Binder variants against a quercetin dioxygenase-like cupin protein

The target is a quercetin dioxygenase-like cupin family protein from the Bacteroidota/Chlorobiota group, or possibly one domain of it. Its site combines largely hydrophobic helices with loops that offer charged side chains and exposed backbone.

Target sequence: MPVKGQKLENPHTGDTYEFLETAADTNGNYIKVMVTLKSKGIRMPDHIHPLQDEFFEVISGKLTIIDRGEKVVIYPGGERFFPCDQPHNHYNDHLGKVIFIQTVSPALDFDYLLETLHGLSCDGKIRKGKIGFLQQMVLLKYIESKRVLADVPLGFQNALVNALAPVGRILGYRAIYKKYSGIEK

The starting design is a 68-residue minibinder with two helices: SNDPNETENDRELRGVQEALRPVYREVAKAKVAAFGLDELAGLSAEEATEALVEYFEEQFQRIYDMTF

Backbone model:
């Protein structure tokens, strides 16, 4: 269960996510997380959050933002807003750590998503930054905090997820695990 | 496969893709026939079908590469 002040650490990278305000704390209006990315990371594919807006505020270091294909570096005190349906990405593209606050609105289940990813990481289920494919299909289908690739046809993504997520559920994969979060989805 | 750099997750992905290939092929055959994709591409029906299977596998790989 997400709790204000809880700090989740990725045991492979040392990156941390500290809940400043959970969905419960804000009555579902937003989630606020302090994120520390300890070292230079990998740019993932650009994506869209169709149901949520994102707001970033950089506290320390440099955050690299990809906004509709344009690379922008955000310095301490800098801010960036991504409305839903806007293709974007963010990562640490520099030596040294970056600390930023990420606000996601509406909250949905984003804090539970972070707990699932943390639990899977601790159990050795995330390898070279990848989760298992069937685990990913279940997450994409059943987590409310949706993420889709910006440059893959949405119909193909939906068809694949809808076909394979039930297979993953039958095999025991979940979007939210009772052992990590105290509830199951 | 015994690739020493392949993770367990990568092996799972490959297994799922291999299991899905016959399904991809049947869907691709149906779409080639329904939309005349072989005629549009200047290919045989078999060539168009295999090209579409490869496209499906490529998009599947891109979804796998999208991490949380």
């Amino acid at each position: 269960m997400p709790v204000k002040g809880q700090k989740l650490e990725n045991p492979h990278t040392g990156d941390t996510y500290e809940f400043l305000e959970t969905a419960a704390d804000t009555n579902g209006n937003y989630i606020k997380v302090m994120v520390t990315l300890k070292s230079k990371g990998i740019r993932m594919p650009d994506h869209i959050h169709p149901l949520q807006d994102e707001f970033f505020e950089v506290i320390s270091g440099k955050l690299t933002i990809i906004d509709r294909g344009e690379k922008v570096v955000i310095y301490p005190g800098g801010e960036r807003f991504f409305p839903c349906d806007q293709p974007h990405n963010h990562y640490n593209d520099h030596l040294g750590k970056v600390i930023f606050i990420q606000t996601v609105s509406p909250a949905l289940d984003f804090d539970y998503l972070l707990e699932t990813l943390h639990g899977l990481s601790c159990d050795g289920k995330i390898r070279k930054g990848k989760i298992g494919f069937l685990q990913q299909m279940v997450l994409l289908k059943y987590i409310e905090s949706k993420r889709v690739l910006a440059d893959v046809p949405l119909g193909f993504q939906n068809a694949l997820v809808n076909a394979l997520a039930p297979v993953g559920r039958i095999l025991g994969y979940r979007a939210i695990y009772k052992k990590y979060s105290g509830i199951e989805k | 496969s015994n690739d020493p750099n392949e993770t367990e997750n990568d092996r799972e992905l490959r297994g799922v893709q291999e299991a899905l290939r016959p399904v991809y092929r049947e869907v691709a055959k149906a779409k080639v026939a329904a939309f005349g994709l072989d005629e549009l591409a200047g290919l045989s029906a078999e060539e168009a079908t295999e090209a579409l299977v490869e496209y499906f596998e490529e998009q599947f790989q891109r979804i796998y590469d999208m991490t949380f």

All structures and binding effects here are model predictions, and experiments might show otherwise.

In the starting design, which is the initial baseline, Asn9 and Glu12 of helix 1 hydrogen-bond to the target backbone. Binder Leu13, Val16, Phe60 and Tyr64 surround target Phe133, while Phe56, Gln59 and Ile63 of helix 2 meet target Phe156. Each candidate carries binder mutations and is compared with the baseline, the best design up to that point.

N9L+E12W leaves predicted binding unchanged and is not kept. Binder Asn9 and Glu12 give up their hydrogen bonds, Leu9 only grazes target Leu171 and Tyr173, and Trp12 rests on target Leu134 and Val167. The binder sits differently, so new hydrophobic contact may offset the lost polar bonds.

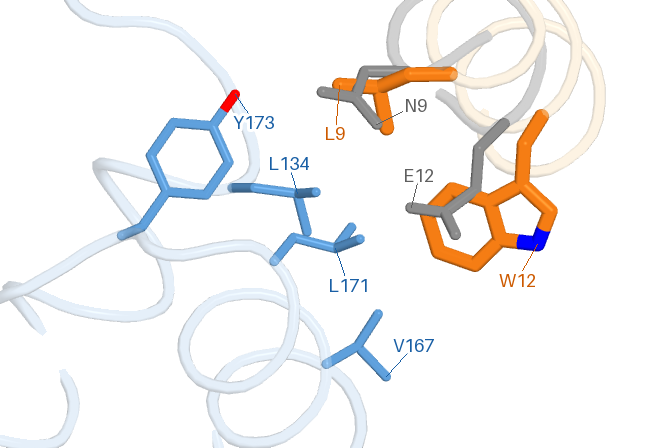
N9L+E12W near target Leu134, Val167, Leu171 and Tyr173, with the old binder laid onto the new pose (old side chains gray, new ones orange, target residues blue). These views use one predicted model apiece and draw its polar contacts as dashes; some don't hold up in repeat predictions, and the text doesn't count them.

N9D+F60L+I63K is predicted to diminish binding, and the binder cannot be placed reliably. In the baseline, Phe60 contacts target Phe133 and Leu160, and Ile63 contacts target Phe156 and Gln157. A lysine probably suits this oily surface poorly, although the mutations cannot be separated.

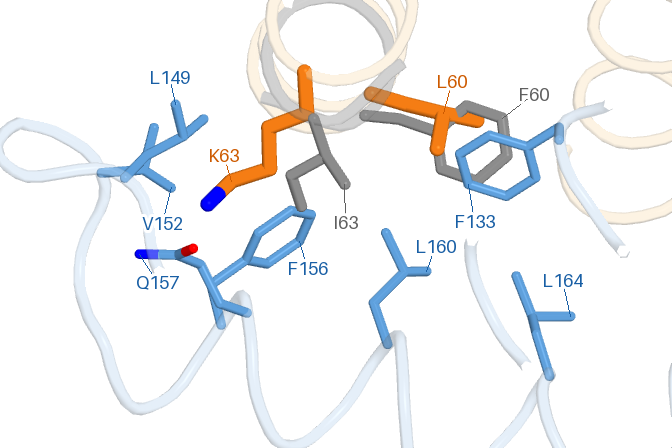
I63K and F60L laid onto the baseline pose, near target Phe133, Phe156 and Leu160.

With E12R+L13K+F56L, predicted affinity falls and no dependable arrangement emerges. Binder Glu12 ordinarily bonds to the backbone of target Phe133 and Leu134, while binder Leu13 and Phe56 cover target Phe133 and Phe156, respectively. Charge reversal and reduced hydrophobic cover could both contribute.

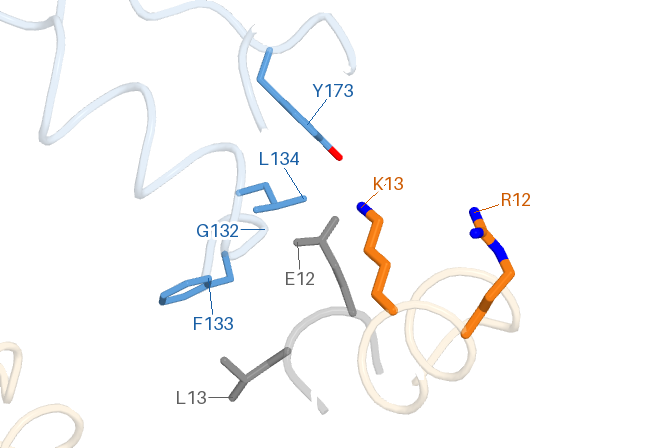
E12R and L13K laid onto the baseline pose, near target Phe133, Leu134 and Tyr173.

L20K gives a predicted loss. Binder Leu20 only brushes target Leu164, yet lysine leaves the binding mode uncertain. Charge may be unwelcome even at the edge of the hydrophobic patch, or may disturb the binder's own packing.

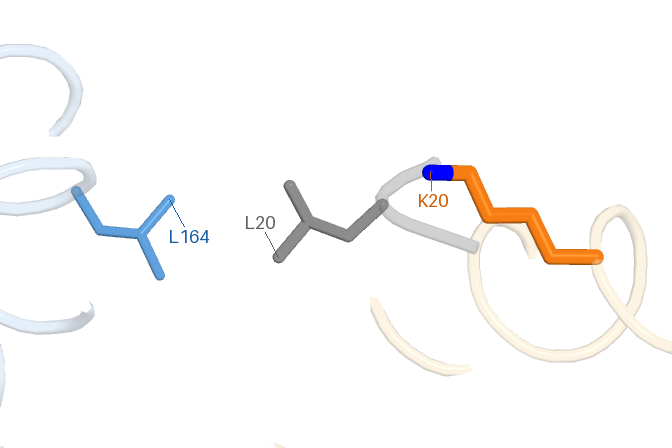
L20K laid onto the baseline pose, beside target Leu164.

E8P+R62K gives a large predicted gain and becomes the baseline. Neither residue at binder position 8 contacts the target consistently. Lys62 keeps the arginine's salt bridge to target Asp151 and its contact with target Val152, but loses a hydrogen bond to the Asp151 backbone. Binder Ile63 also reaches Val152. These small changes hardly explain the gain; proline may stabilize the start of helix 1, but neither mutation is tested alone.

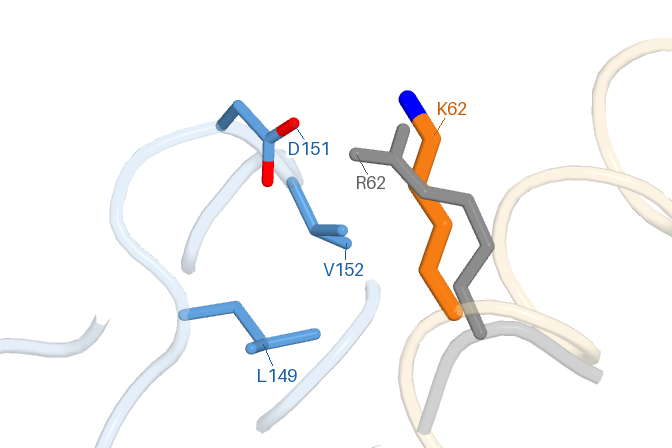
R62K beside target Leu149, Asp151 and Val152.

F60I is predicted to boost binding and is carried forward. On helix 2, isoleucine retains the contacts with target Phe133 and Leu160 and adds target Phe156, which binder Tyr24 releases. Binder Ile63 gains contact with Phe133, and binder Asn5 and Asn9 engage target Lys128 and Ile131. A smaller, branched side chain may fit between the target's aromatic rings more easily.

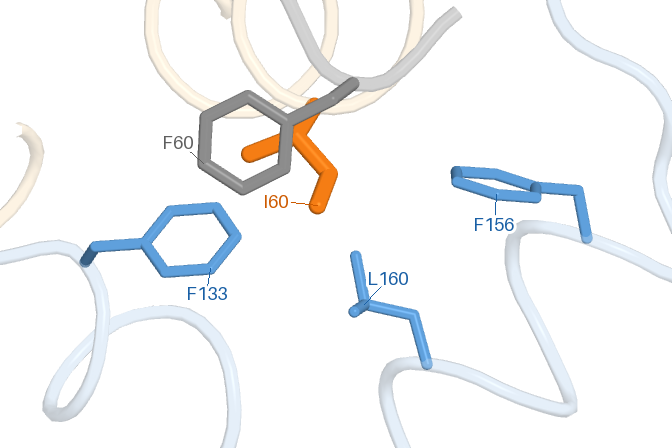
F60I among target Phe133, Phe156 and Leu160.

F56I+I63E sharply reduces predicted binding, leaving no trustworthy placement. Both original binder residues touch target Phe156, and Ile63 also lies against target Phe133, Leu149 and Gln157. Burying a carboxylate here is probably costly, consistent with the earlier Lys63 candidate, though losing the ring at position 56 may also matter.

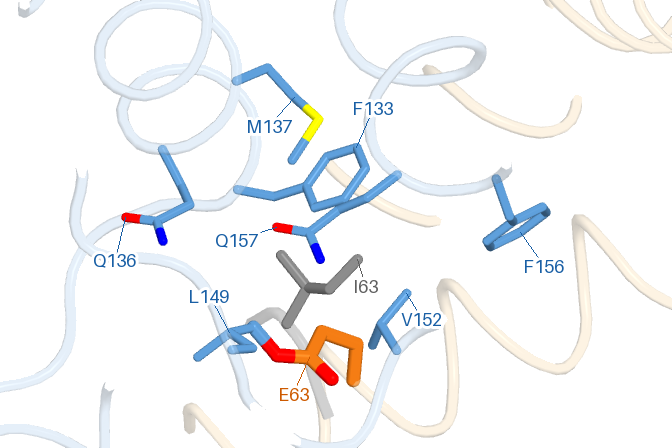
I63E near target Phe133, Leu149, Phe156 and Gln157.

L20M+I60W+F68S produces a large predicted loss. Binder Met20 makes no lasting contact, and Trp60 meets the same target residues as Ile60. At the binder's C-terminus, Ser68 keeps contact with target Leu117 but loses target Arg147. Crowding at position 60 and lost hydrophobic bulk at position 68 are both plausible causes.

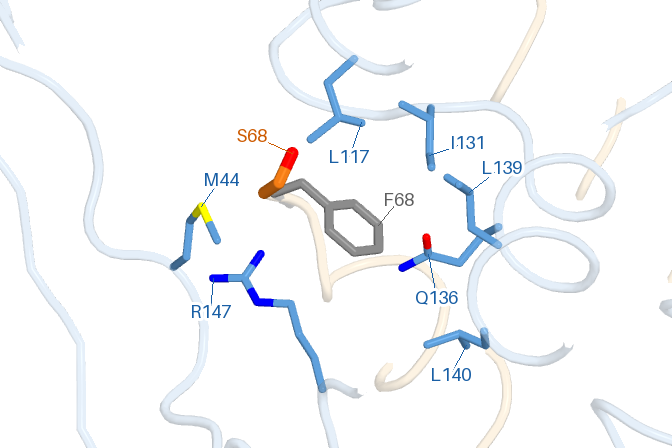
F68S near target Leu117, Leu139, Leu140 and Arg147.

For V23A+F68V, predicted binding is essentially unchanged, and the baseline stands. Binder position 23 has no stable target contact in either form. Val68 retains target Leu117, trades target Arg147 for Ile126, and forms a backbone hydrogen bond with target Gly129. This may balance the losses nearby, including the bonds from binder Ile63 and Thr67 to target Gln136 and Arg147.

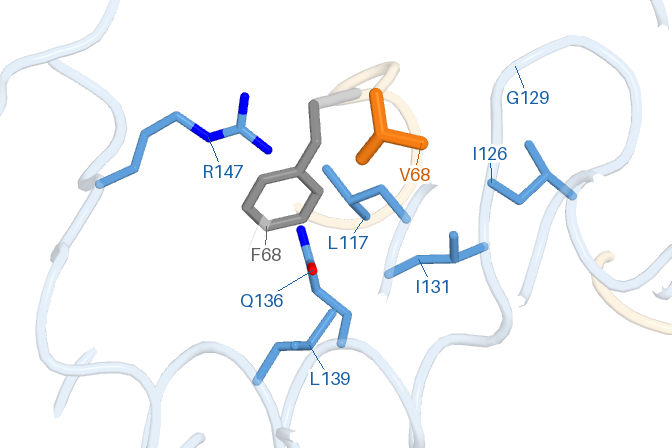
F68V near target Leu117, Ile126, Gly129 and Arg147.

Q59G has no clear effect on predicted affinity and is set aside. Binder Gln59 leans on target Phe156, whereas glycine scarcely reaches it, and binder Ile63 loses contact with target Phe156 and Gln157. The glutamine side chain appears to contribute little overall.

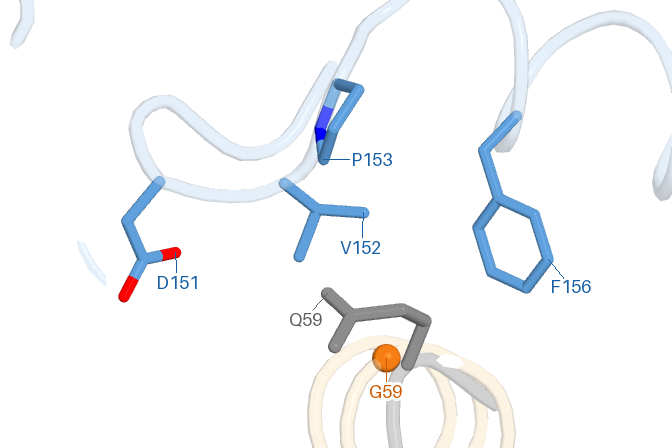
Q59G beside target Val152 and Phe156.

Predicted affinity falls with D65W. Binder Asp65 forms a salt bridge with target Lys130; tryptophan instead spreads across target Ile42, Met44, Pro45, Gly129 and Lys130. Other contacts appear, but binder Asn5 and Thr7 release the target's Arg127–Lys128 loop. The added surface apparently fails to repay the lost charge pair and loop contacts.

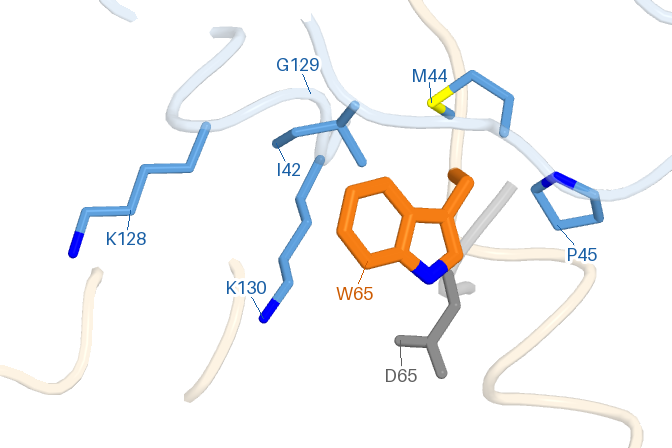
D65W near target Ile42, Met44, Pro45 and Lys130.

N5D leaves predicted binding about the same and is not retained. Both residues in this binder loop bond to target Lys128 through their backbone, which probably explains why the exchange matters little.

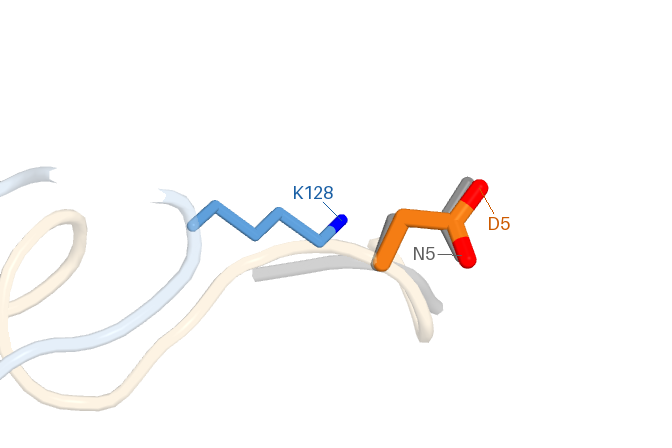
N5D beside target Lys128.

With Q59G+I60A+T67S, predicted binding is improved, and this candidate becomes the baseline. Binder Thr67 touches target Met44 and bonds to target Arg147, whereas Ser67 hydrogen-bonds to the backbone of target Gly129 and, through its own backbone, to target Gln136. Binder Gly59 and Ala60 make only glancing contact, and Ile63 leaves target Phe133, but binder Tyr24 and Tyr55 now reach target Phe156 and Pro153. Smaller side chains may let the helices and tail settle differently. Because Q59G alone is neutral, the gain probably involves the other mutations or the combination.

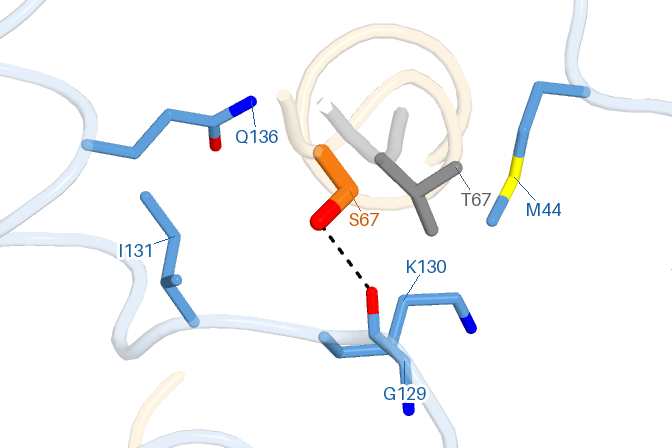
T67S near target Met44, Gly129 and Gln136.

V16I+A60M+F68V is predicted to diminish binding greatly. The binder shifts: Ile16 keeps target Leu134 but loses Phe133, and Met60 meets target Leu140 and Leu149. Binder Phe68 had filled a pocket of target Leu113, Leu117, Ile131, Leu139, Leu140, Ile143 and Arg147, while Val68 reaches only target Leu114. Valine is tolerated in the earlier candidate, so the loss may reflect the accompanying mutations or this baseline's more deeply seated Phe68.

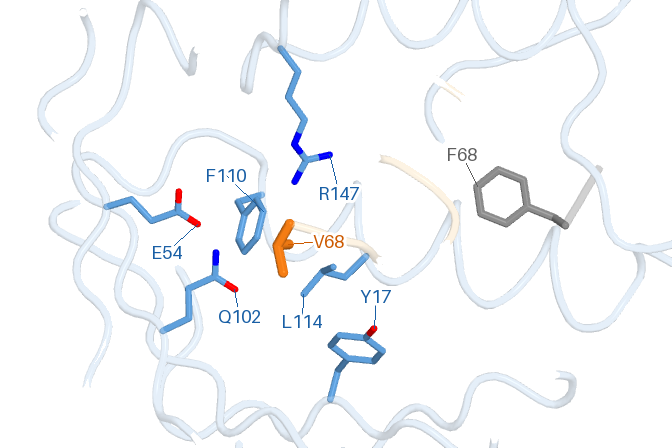
F68V near target Phe110, Leu114 and Arg147, with the old binder laid onto the new pose.

N9D+E12R+Y64Q brings a large predicted loss. Binder Asp9 and Arg12 still touch target Gly132 and Leu134, respectively, but neither bonds to the target backbone. Gln64 keeps target Phe133 while losing target Lys130, and binder Asn5 and Thr7 lose their loop contacts. Unlike N9L+E12W, these mutations seem to remove the polar anchors with little hydrophobic compensation.

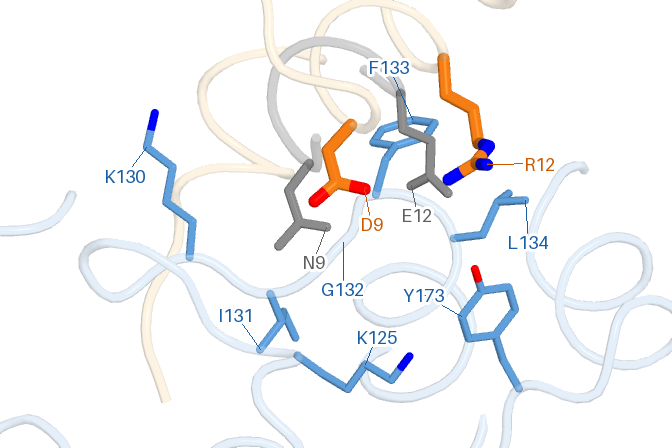
N9D and E12R near target Lys125, Lys130, Gly132 and Leu134.

With D3G+G59R, predicted affinity falls steeply. Binder position 3 makes no persistent contact before or after. Gly59 sits lightly against target Val152 and Phe156, whereas Arg59 meets target Leu149 in a different binding mode. The long, charged side chain may not fit the previous arrangement, although an effect of D3G cannot be excluded.

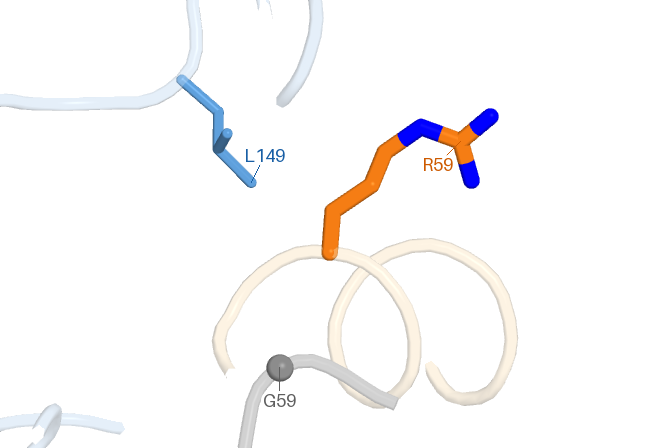
G59R beside target Leu149, with the old binder laid onto the new pose.

The best design overall carries E8P+Q59G+F60A+R62K+T67S relative to the start, with greatly improved predicted binding and a confidently modelled interface.

Final sequence: SNDPNETPNDRELRGVQEALRPVYREVAKAKVAAFGLDELAGLSAEEATEALVEYFEEGAQKIYDMSF

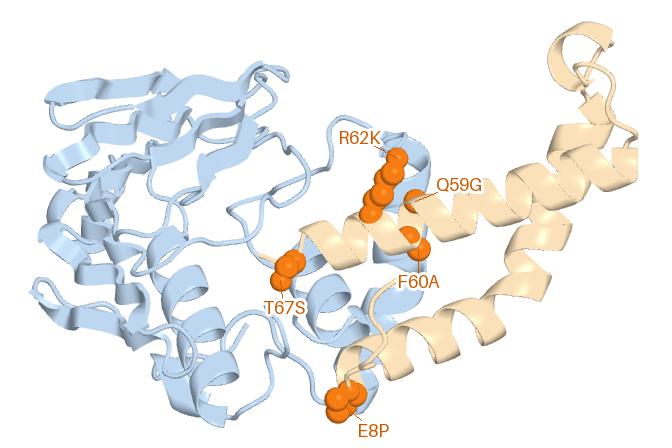
The final complex, with the target pale blue, the binder pale orange and side chains that differ from the start as orange spheres.

The predictions favor a binder that covers target Phe133 and Phe156 with hydrophobic or aromatic side chains, here Leu13, Val16, Tyr24, Phe56, Ile63 and Tyr64. Binder Met66 and Phe68 extend this cover around target Leu140, although valine can serve at position 68 in one setting. Around this core, binder Asn9, Glu12 and Ser67 supply hydrogen bonds to the target backbone, and binder Lys62 and Asp65 pair with target Asp151 and Lys130.

The favored designs also have proline at binder position 8, a compact residue such as isoleucine or alanine at 60, and glutamine or glycine at 59. The predictions argue against lysine at 20 and tryptophan at 65. With less certainty, because the evidence comes from combined mutations, they also disfavor charge at 13 or 63, arginine at 12 or 59, tryptophan at 60 and serine at 68.